# Point mutations in a minibinder against FliH

The target was the flagellar assembly protein FliH from Planctomycetaceae.

Target sequence: MKSQSRVLKSGSAAELVSADQFNYEDLQARCENYLDNVREQSRKMLLDSQAKIEQERKAAVEAGRQEGLAKGLQQAEQQIQEQVQKQAEQLVKQRMQKVLPALAAATEQLENERQQCIARWEQQGLELVLAIAEKLVHERLGQNPGQITVRVAEILNLTLGSSRLRIRLCESDLKNAAEHLEVLTSSLQHKANVELVGDPDLQAGDCIVETEHGQVDGRISMQLARIAAELAG

Starting binder, 81 residues: MRKRYKKYLKYAKRILRKAPDSDDDLVKELREVADELEDMLENGGDSDEDIFRILILMFKLLIVVLVIIFEFNLFDDDDDD

In silico complex, binder last:
């Protein structure tokens, strides 16, 4: 670009030269100036191009670094989210595999305990039924004193061939049985010596017949238990 | 459970046939309890409330049957199996 001092100095020298020299020298000077300008523009273009290439290289490296970091962070976040989701699903599945069988087992245990409770209530209720029935039978026999003689007569028919009979009764029944003793003894096919004995451990309607061969237990509790066992069996 | 209670009900109905056809309070009570138990056994559900009602009716049935057997001298001499 720069030949400015040559251009200024040549202008003074060129005024003393003839017309022909001026034309040739002016043309040569213009060509040299043109070449110098072209060389200077080319040098400037190369320096500007190198500076621009270096600026674009630095910008591309920084943009690539920023893009690579952004992509890397995004990919890492996505991978973490996917791994967290998979681990959460696996943990839920693992807990459900433990919880469901435990619930099924607990439900089965509760049903078994319920069935055992019902069975226990049933057995205890049957014991109460026998106790209530015993009390009711004793009360009804107490209200109908003639029934003790009927029951004693039935038990006496079971004492085949015995010559000595001891009949144990409660005190309230003893008097009634004594009043009907002749009827009881007359129903026997074989003459027997019958003795009525009071027993404070017996209740109304109970009787025990003792013979020389053994005894017949006519207690209402024993007969009710036997009947209840036959009904269950 | 229900099979056994049907046996008790069948026995109670046999006692009703053997008992005198009278206005006796025990015979009336047995008939009423037997009818109610039969209805519960046929139409009752599996709820705890229904199960305990059936048990109570069965207990009532047994009490009345046992008292009738002694009151009317209806001991089982039959070969009914």
């Amino acid at each position: 670009m720069k030949s400015q001092s040559r251009v200024l100095k040549s202008g003074s020298a060129a005024e003393l030269v003839s017309a022909d020299q001026f034309n040739y020298e002016d043309l040569q000077a213009r060509c040299e100036n043109y070449l110098d300008n072209v060389r200077e523009q080319s040098r400037k273009m190369l320096l500007d191009s190198q500076a621009k290439i270096e600026q674009e290289r630095k910008a591309a490296v920084e943009a690539g670094r920023q893009e690579g970091l952004a992509k890397g962070l995004q990919q890492a976040e996505q991978q973490i989210q996917e791994q967290v989701q998979k681990q959460a699903e696996q943990l839920v599945k693992q807990r459900m595999q433990k919880v469901l069988p435990a619930l099924a087992a607990a439900t089965e245990q509760l049903e078994n305990e319920r069935q055992q409770c019902i069975a226990r209530w049933e057995q205890q209720g049957l014991e109460l039924v026998l106790a209530i029935a015993e009390k009711l039978v004793h009360e009804r026999l107490g209200q109908n004193p003639g029934q003790i003689t009927v029951r004693v007569a039935e038990i006496l028919n079971l004492t085949l061939g015995s010559s000595r009979l001891r009949i144990r009764l409660c005190e309230s029944d003893l008097k009634n049985a004594a009043e009907h003793l002749e009827v009881l003894t007359s129903s026997l096919q074989h003459k027997a010596n019958v003795e009525l004995v009071g027993d404070p451990d017996l209740q109304a309607g109970d009787c025990i017949v003792e013979t020389e061969h053994g005894q017949v237990d006519g207690r209402i509790s024993m007969q009710l238990a036997r009947i209840a066992a036959e009904l269950a069996g | 459970m229900r099979k056994r209670y049907k046996k008790y009900l069948k026995y109670a109905k046999r006692i009703l046939r053997k008992a005198p056809d009278s206005d006796d309070d025990l015979v009336k009570e047995l008939r009423e309890v037997a009818d109610e138990l039969e209805d519960m056994l046929e139409n009752g559900g599996d709820s705890d409330e229904d199960i305990f009602r059936i048990l109570i009716l069965m207990f009532k049935l047994l009490i009345v049957v046992l008292v009738i057997i002694f009151e009317f001298n209806l001991f089982d001499d039959d070969d009914d199996d």

All structures and effects on binding here were computed, and none was confirmed by experiment.

## Helices 1 and 3 of the binder

The first mutant was Y8F, in helix 1, where the tyrosine rested against the target's L231 and A232. Relative to the starting design, it reduced predicted binding. F8 kept L231 but lost A232, and the binder's F59 lost touch with target L126. The missing hydroxyl may have helped seat the helix, although it had shown no hydrogen bond to the target.

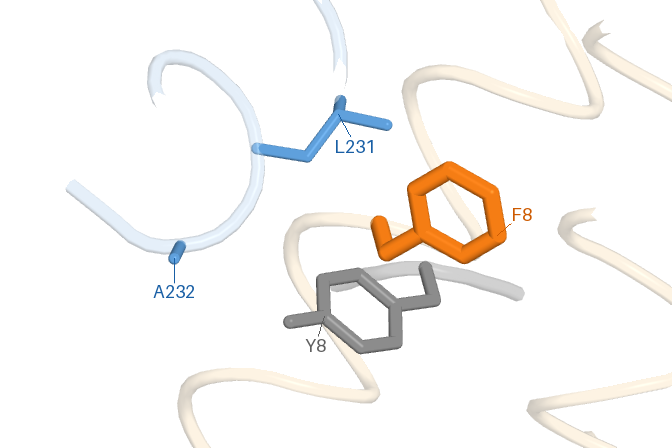
Y8F beside target L231 and A232, with the old side chain in gray, the new one in orange and target residues in blue. In every panel, a dashed line is a polar contact in that particular model; only those that persist from model to model count as bonds in the text.

I51Y replaced a helix 3 isoleucine that lay against target I118. The mutant was predicted to bind about as tightly as the parent, which was still the starting design and remained so. Y51 kept the I118 contact, suggesting that this spot had room for a ring but gained little from it.

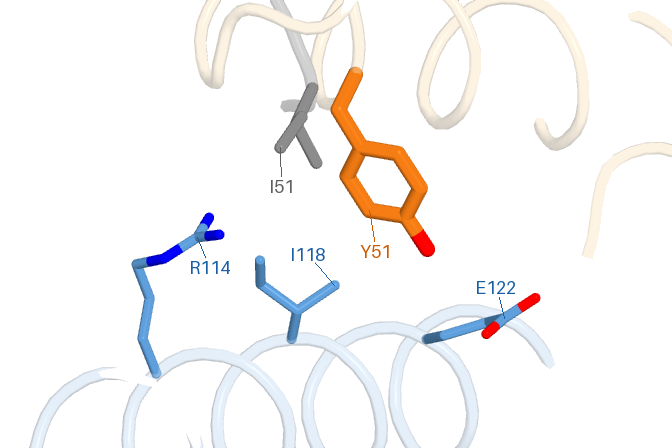
I51Y with target R114, I118 and E122.

L62F changed a helix 3 leucine that only grazed the target's L126, V129 and L231. Predicted binding dropped, and the mutation was discarded. F62 pressed against those residues and A228, while the binder's F59 lost L126. The ring may have crowded a space that leucine already fitted, so added contact did not mean a better fit.

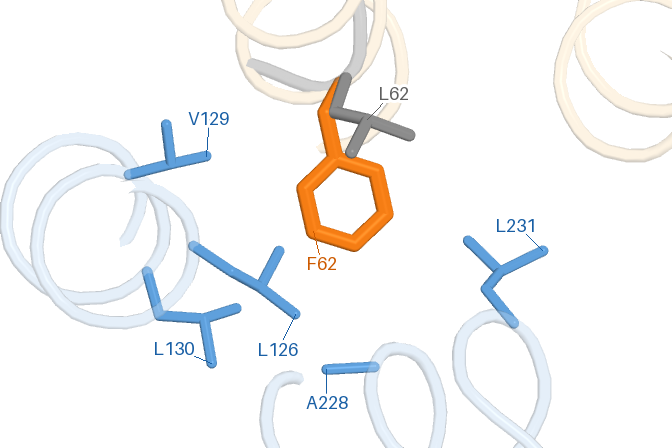
L62F among target L126, V129, L130, A228 and L231.

M58Y, also in helix 3, replaced a methionine that leaned on target L126. It seemed to hurt modelled binding and was left behind. Y58 gave up L126 and merely brushed target E122, and the binder's F59 again lost L126. A rigid ring probably could not follow the path of the flexible methionine.

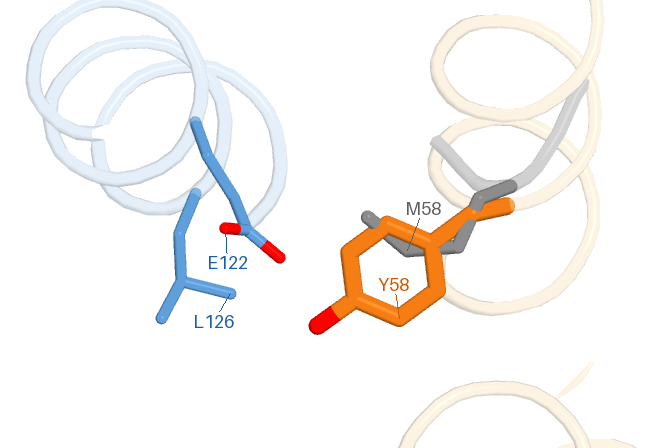
M58Y near target E122 and L126.

## Helix 2 and the far end of helix 3

M40E altered a helix 2 methionine that had no consistent contact with the target. The predicted interface became stronger, and this mutant became the parent. E40 made no lasting contact either. Elsewhere, the binder's Y5 settled against target E122, while its D77 came close to the like-charged target E230. The contacts did not clearly explain the gain, which may have come indirectly through the binder's own fold.

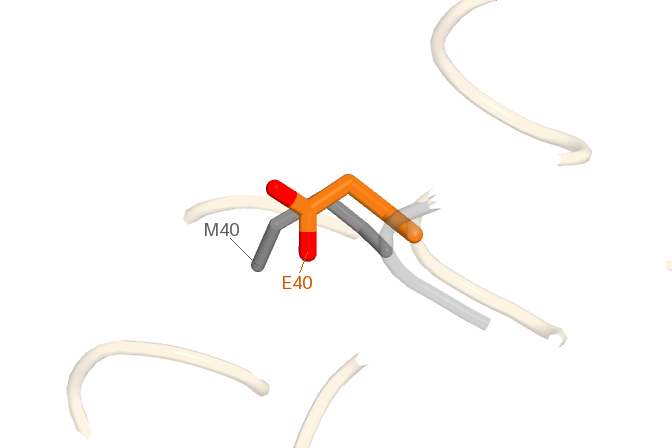
M40E, with no target residue close enough to be drawn.

E71L removed a helix 3 glutamate that formed a salt bridge with target R140 and a backbone hydrogen bond to target Q147. The prediction was for worse binding, so the parent kept E71. L71 lay against the target's R140 and L141, and the binder's V67 picked up target A133 and V137. These nonpolar contacts apparently could not make up for the lost charge pair.

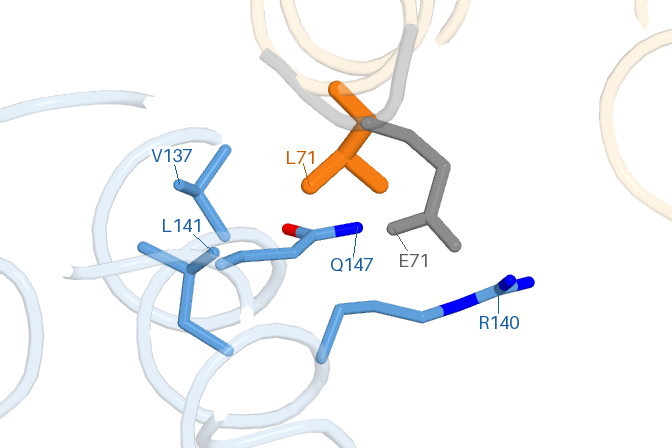
E71L with target V137, R140, L141 and Q147.

## The patch around target E122

F59L shrank a phenylalanine in the middle of helix 3 that, in this parent, covered the target's W121, E122, G125 and V129. The change reduced predicted binding and was not kept. L59 touched G125, L126 and V129 but no longer reached W121 or E122. Glycine leaves a hollow on a helix surface, and a broad ring probably filled the one at G125 better.

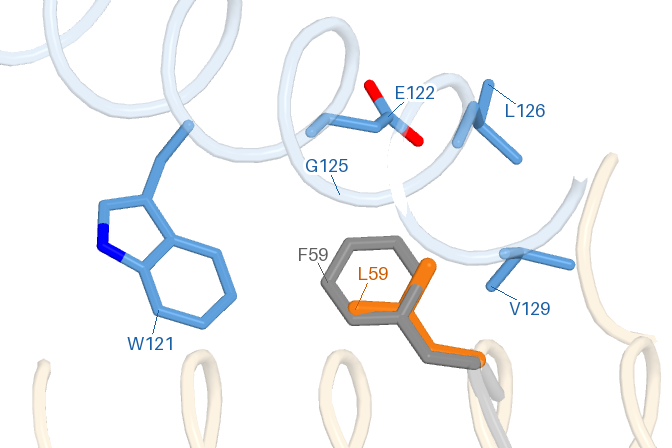
F59L over target W121, E122, G125, L126 and V129.

Y5W exchanged a helix 1 tyrosine that both touched and hydrogen-bonded to target E122. The binder was predicted to hold the target more tightly, so M40E/Y5W became the parent. W5 kept both interactions, and the binder's M1 now met target I118. Tryptophan can donate a hydrogen bond while offering a larger flat face, which may have seated the start of helix 1 more firmly.

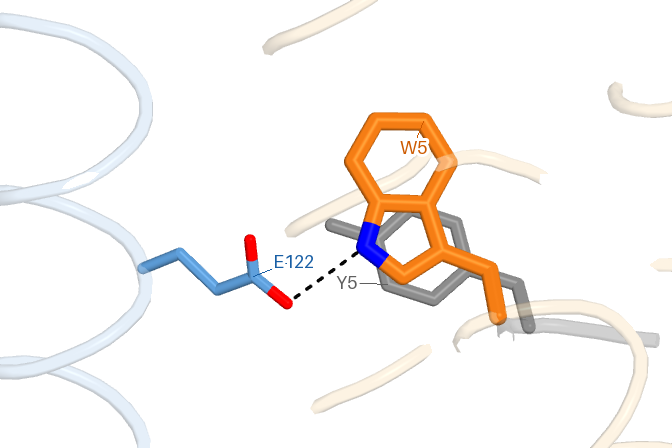
Y5W next to target E122.

## Target R140 and the target's C-terminus

E71L was then made on the new parent, where the binder's glutamate still paired with target R140. Predicted binding fell, and E71 stayed. L71 touched R140 and made a backbone hydrogen bond to target Q147, but the binder's L26, N73 and F75 lost their contacts with target R140, E154 and I227, respectively. The same result in both backgrounds pointed to the salt bridge as the useful feature.

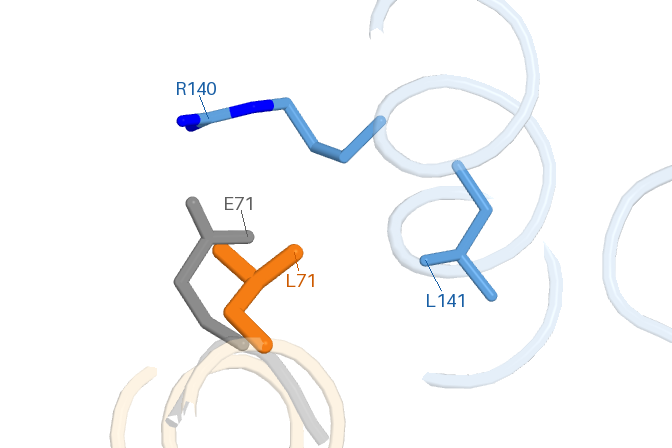
E71L beside target R140 and L141.

K7R swapped a helix 1 lysine that hydrogen-bonded to the backbone of target L231. It seemed not to matter for predicted binding, and the parent was unchanged. R7 bonded to the backbone of both L231 and A232. Either basic side chain could probably serve the exposed carbonyls there, and an extra bond so near solvent may have been worth little.

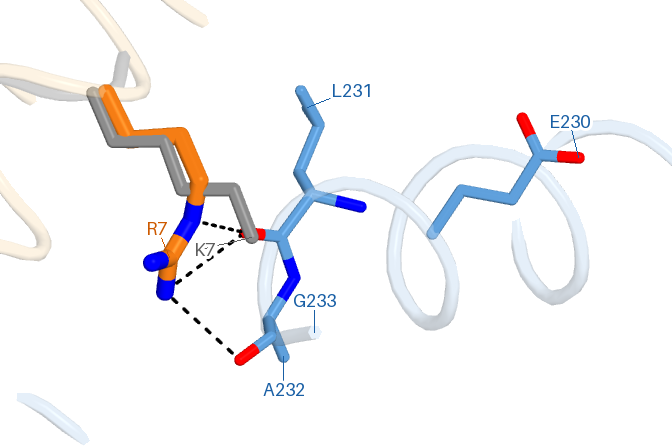
K7R with target E230, L231, A232 and G233.

## Along the length of helix 3

L55M replaced a binder leucine that sat against target E122. The modelled interface became neither stronger nor weaker, so L55 was retained. M55 reached target W121 as well as E122, while the binder's W5 lost its close packing with E122. The two side chains are similar in size and greasiness, and the gain and loss may have cancelled.

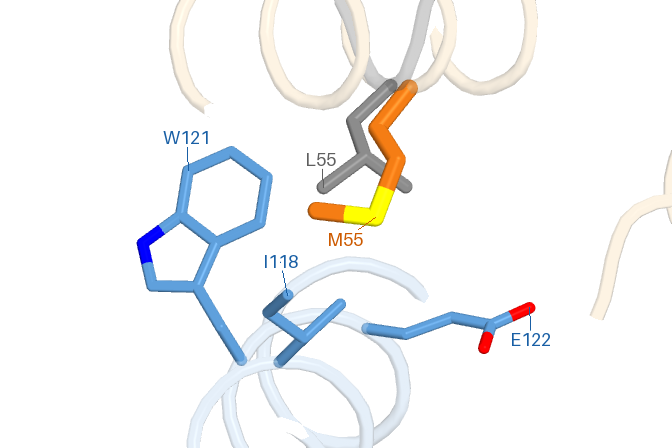
L55M near target I118, W121 and E122.

L62I returned to the binder leucine that lightly touched the target's L126, V129 and L231. The computed result was worse binding, and the mutation was set aside. I62 leaned on V129 alone, and the neighboring I63 lost target I132. Since both a larger ring and a beta-branched isomer fared worse, this position seemed to depend on leucine's particular shape.

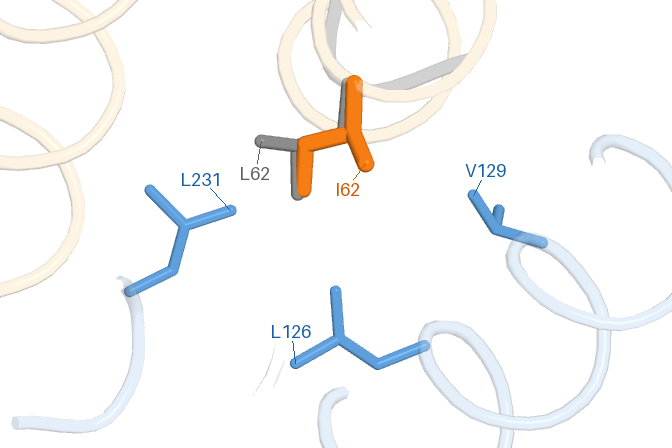
L62I with target L126, V129 and L231.

L66I made the same substitution a turn further along, where the leucine nestled among the target's A133, L224 and I227. It did essentially nothing to predicted binding and was not carried forward. I66 kept A133 and L224 but let go of I227, which the binder's F70 picked up. That neighbor may have compensated, making this site more forgiving than position 62.

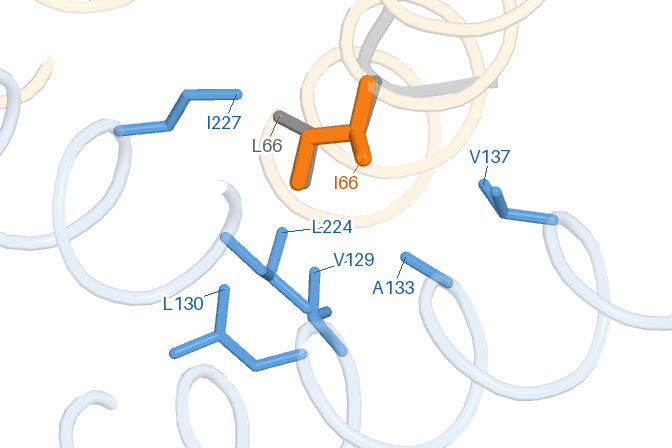
L66I among target V129, L130, A133, V137, L224 and I227.

I56A trimmed a helix 3 isoleucine that made no regular contact with the target. The mutant was expected to bind about as tightly as the parent, which stayed in place. A56 was likewise out of contact, so the interface presumably had little use for bulk there.

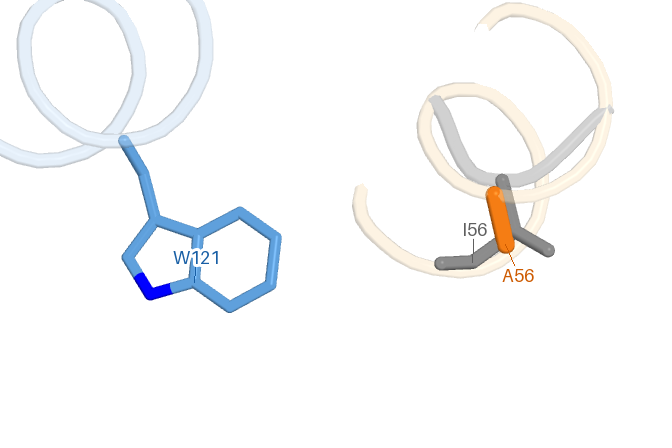
I56A with target W121.

## Around target E122 and back to helix 2

R4Y replaced the helix 1 arginine that formed a salt bridge with target E122. Predicted binding declined, and R4 was kept. Y4 only skimmed target A232, and the binder's M1, W5 and F59 lost their packing against target I118, E122 and L126, respectively. The charge pair probably held helix 1 where its neighbors could engage.

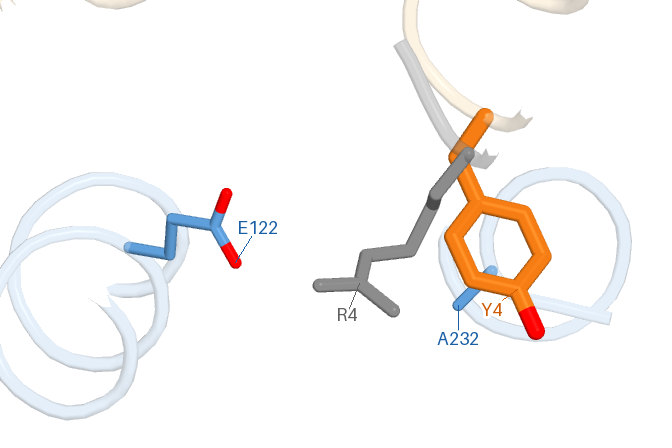
R4Y with target E122 and A232.

F59K put a lysine in place of the binder ring, which in this parent covered the target's E122, G125, L126 and V129. It appeared to hurt modelled binding severely and was rejected. K59 lay along W121, G125 and V129 and formed no salt bridge with E122. Leucine had already fallen short here, and lysine probably added the cost of burying a charge to the loss of the ring.

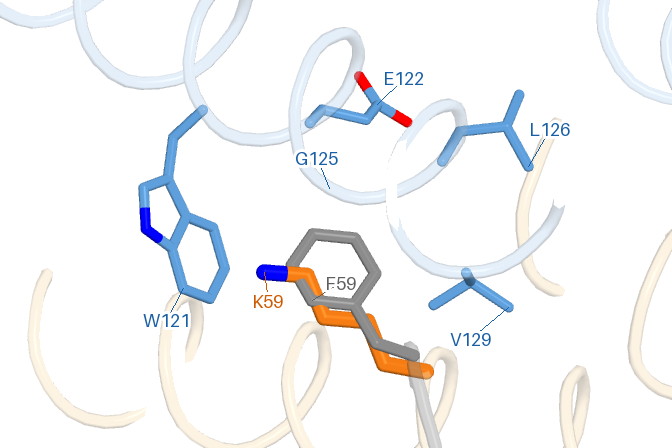
F59K over target W121, E122, G125, L126 and V129.

L37F enlarged a helix 2 leucine that had no persistent contact with the target. The predicted interface was about as strong as before, and the parent stood. F37 did not engage the target either, which probably explained the lack of effect.

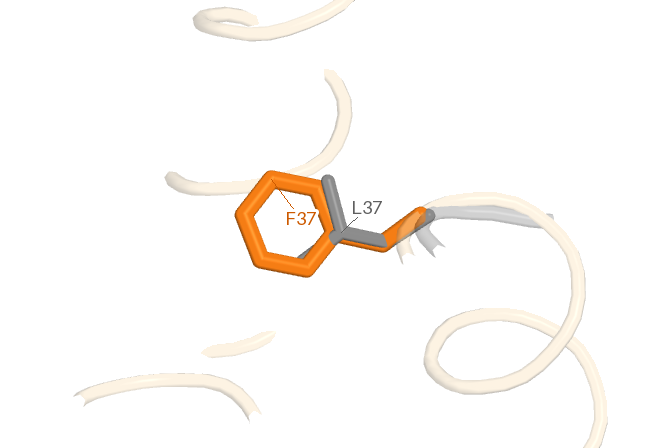
L37F, with no target residue near enough to be shown.

## What the target wants from a binder

The best design was Y5W/M40E. It was predicted to bind far better than the starting design, and its interface was modelled with confidence.

Final binder: MRKRWKKYLKYAKRILRKAPDSDDDLVKELREVADELEDELENGGDSDEDIFRILILMFKLLIVVLVIIFEFNLFDDDDDD

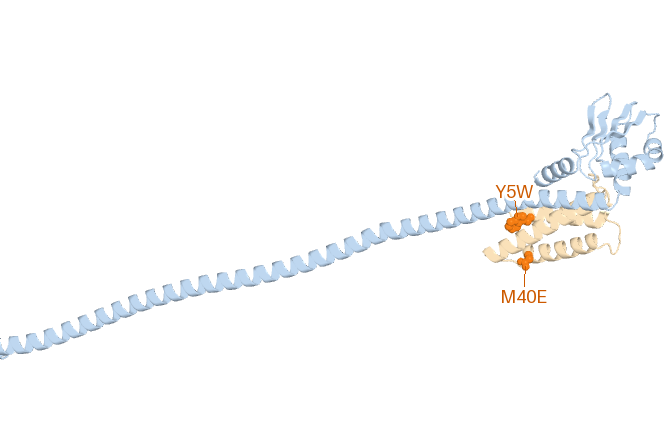
The final complex, with the target in pale blue, the binder in pale orange and the side chains that differ from the start as orange spheres.

The predictions favored a hydrophobic face on the binder's helix 3, laid along the target from I118 to V137 and against L224 and I227. On the binder, that meant an aromatic ring at 59 over target G125, leucine at 62 and flexible methionine at 58. Positions 51, 55 and 66 tolerated the alternatives tried. The binder's F52, I63, V67 and F70 also contributed contacts but were never varied.

Around that face, the predictions favored complementary charges, with binder R4 paired to target E122 and binder E71 to target R140. Helix 1 did best with tryptophan at 5 beside target E122 and tyrosine at 8 against target L231, and accepted either lysine or arginine at 7. Glutamate at 40 was favored without touching the target.

The changes to avoid, by these predictions, were trading either of those salt bridges for an uncharged side chain, removing the hydroxyl at 8, putting rings at 58 or 62 or isoleucine at 62, shrinking F59 and, above all, placing a lysine at 59.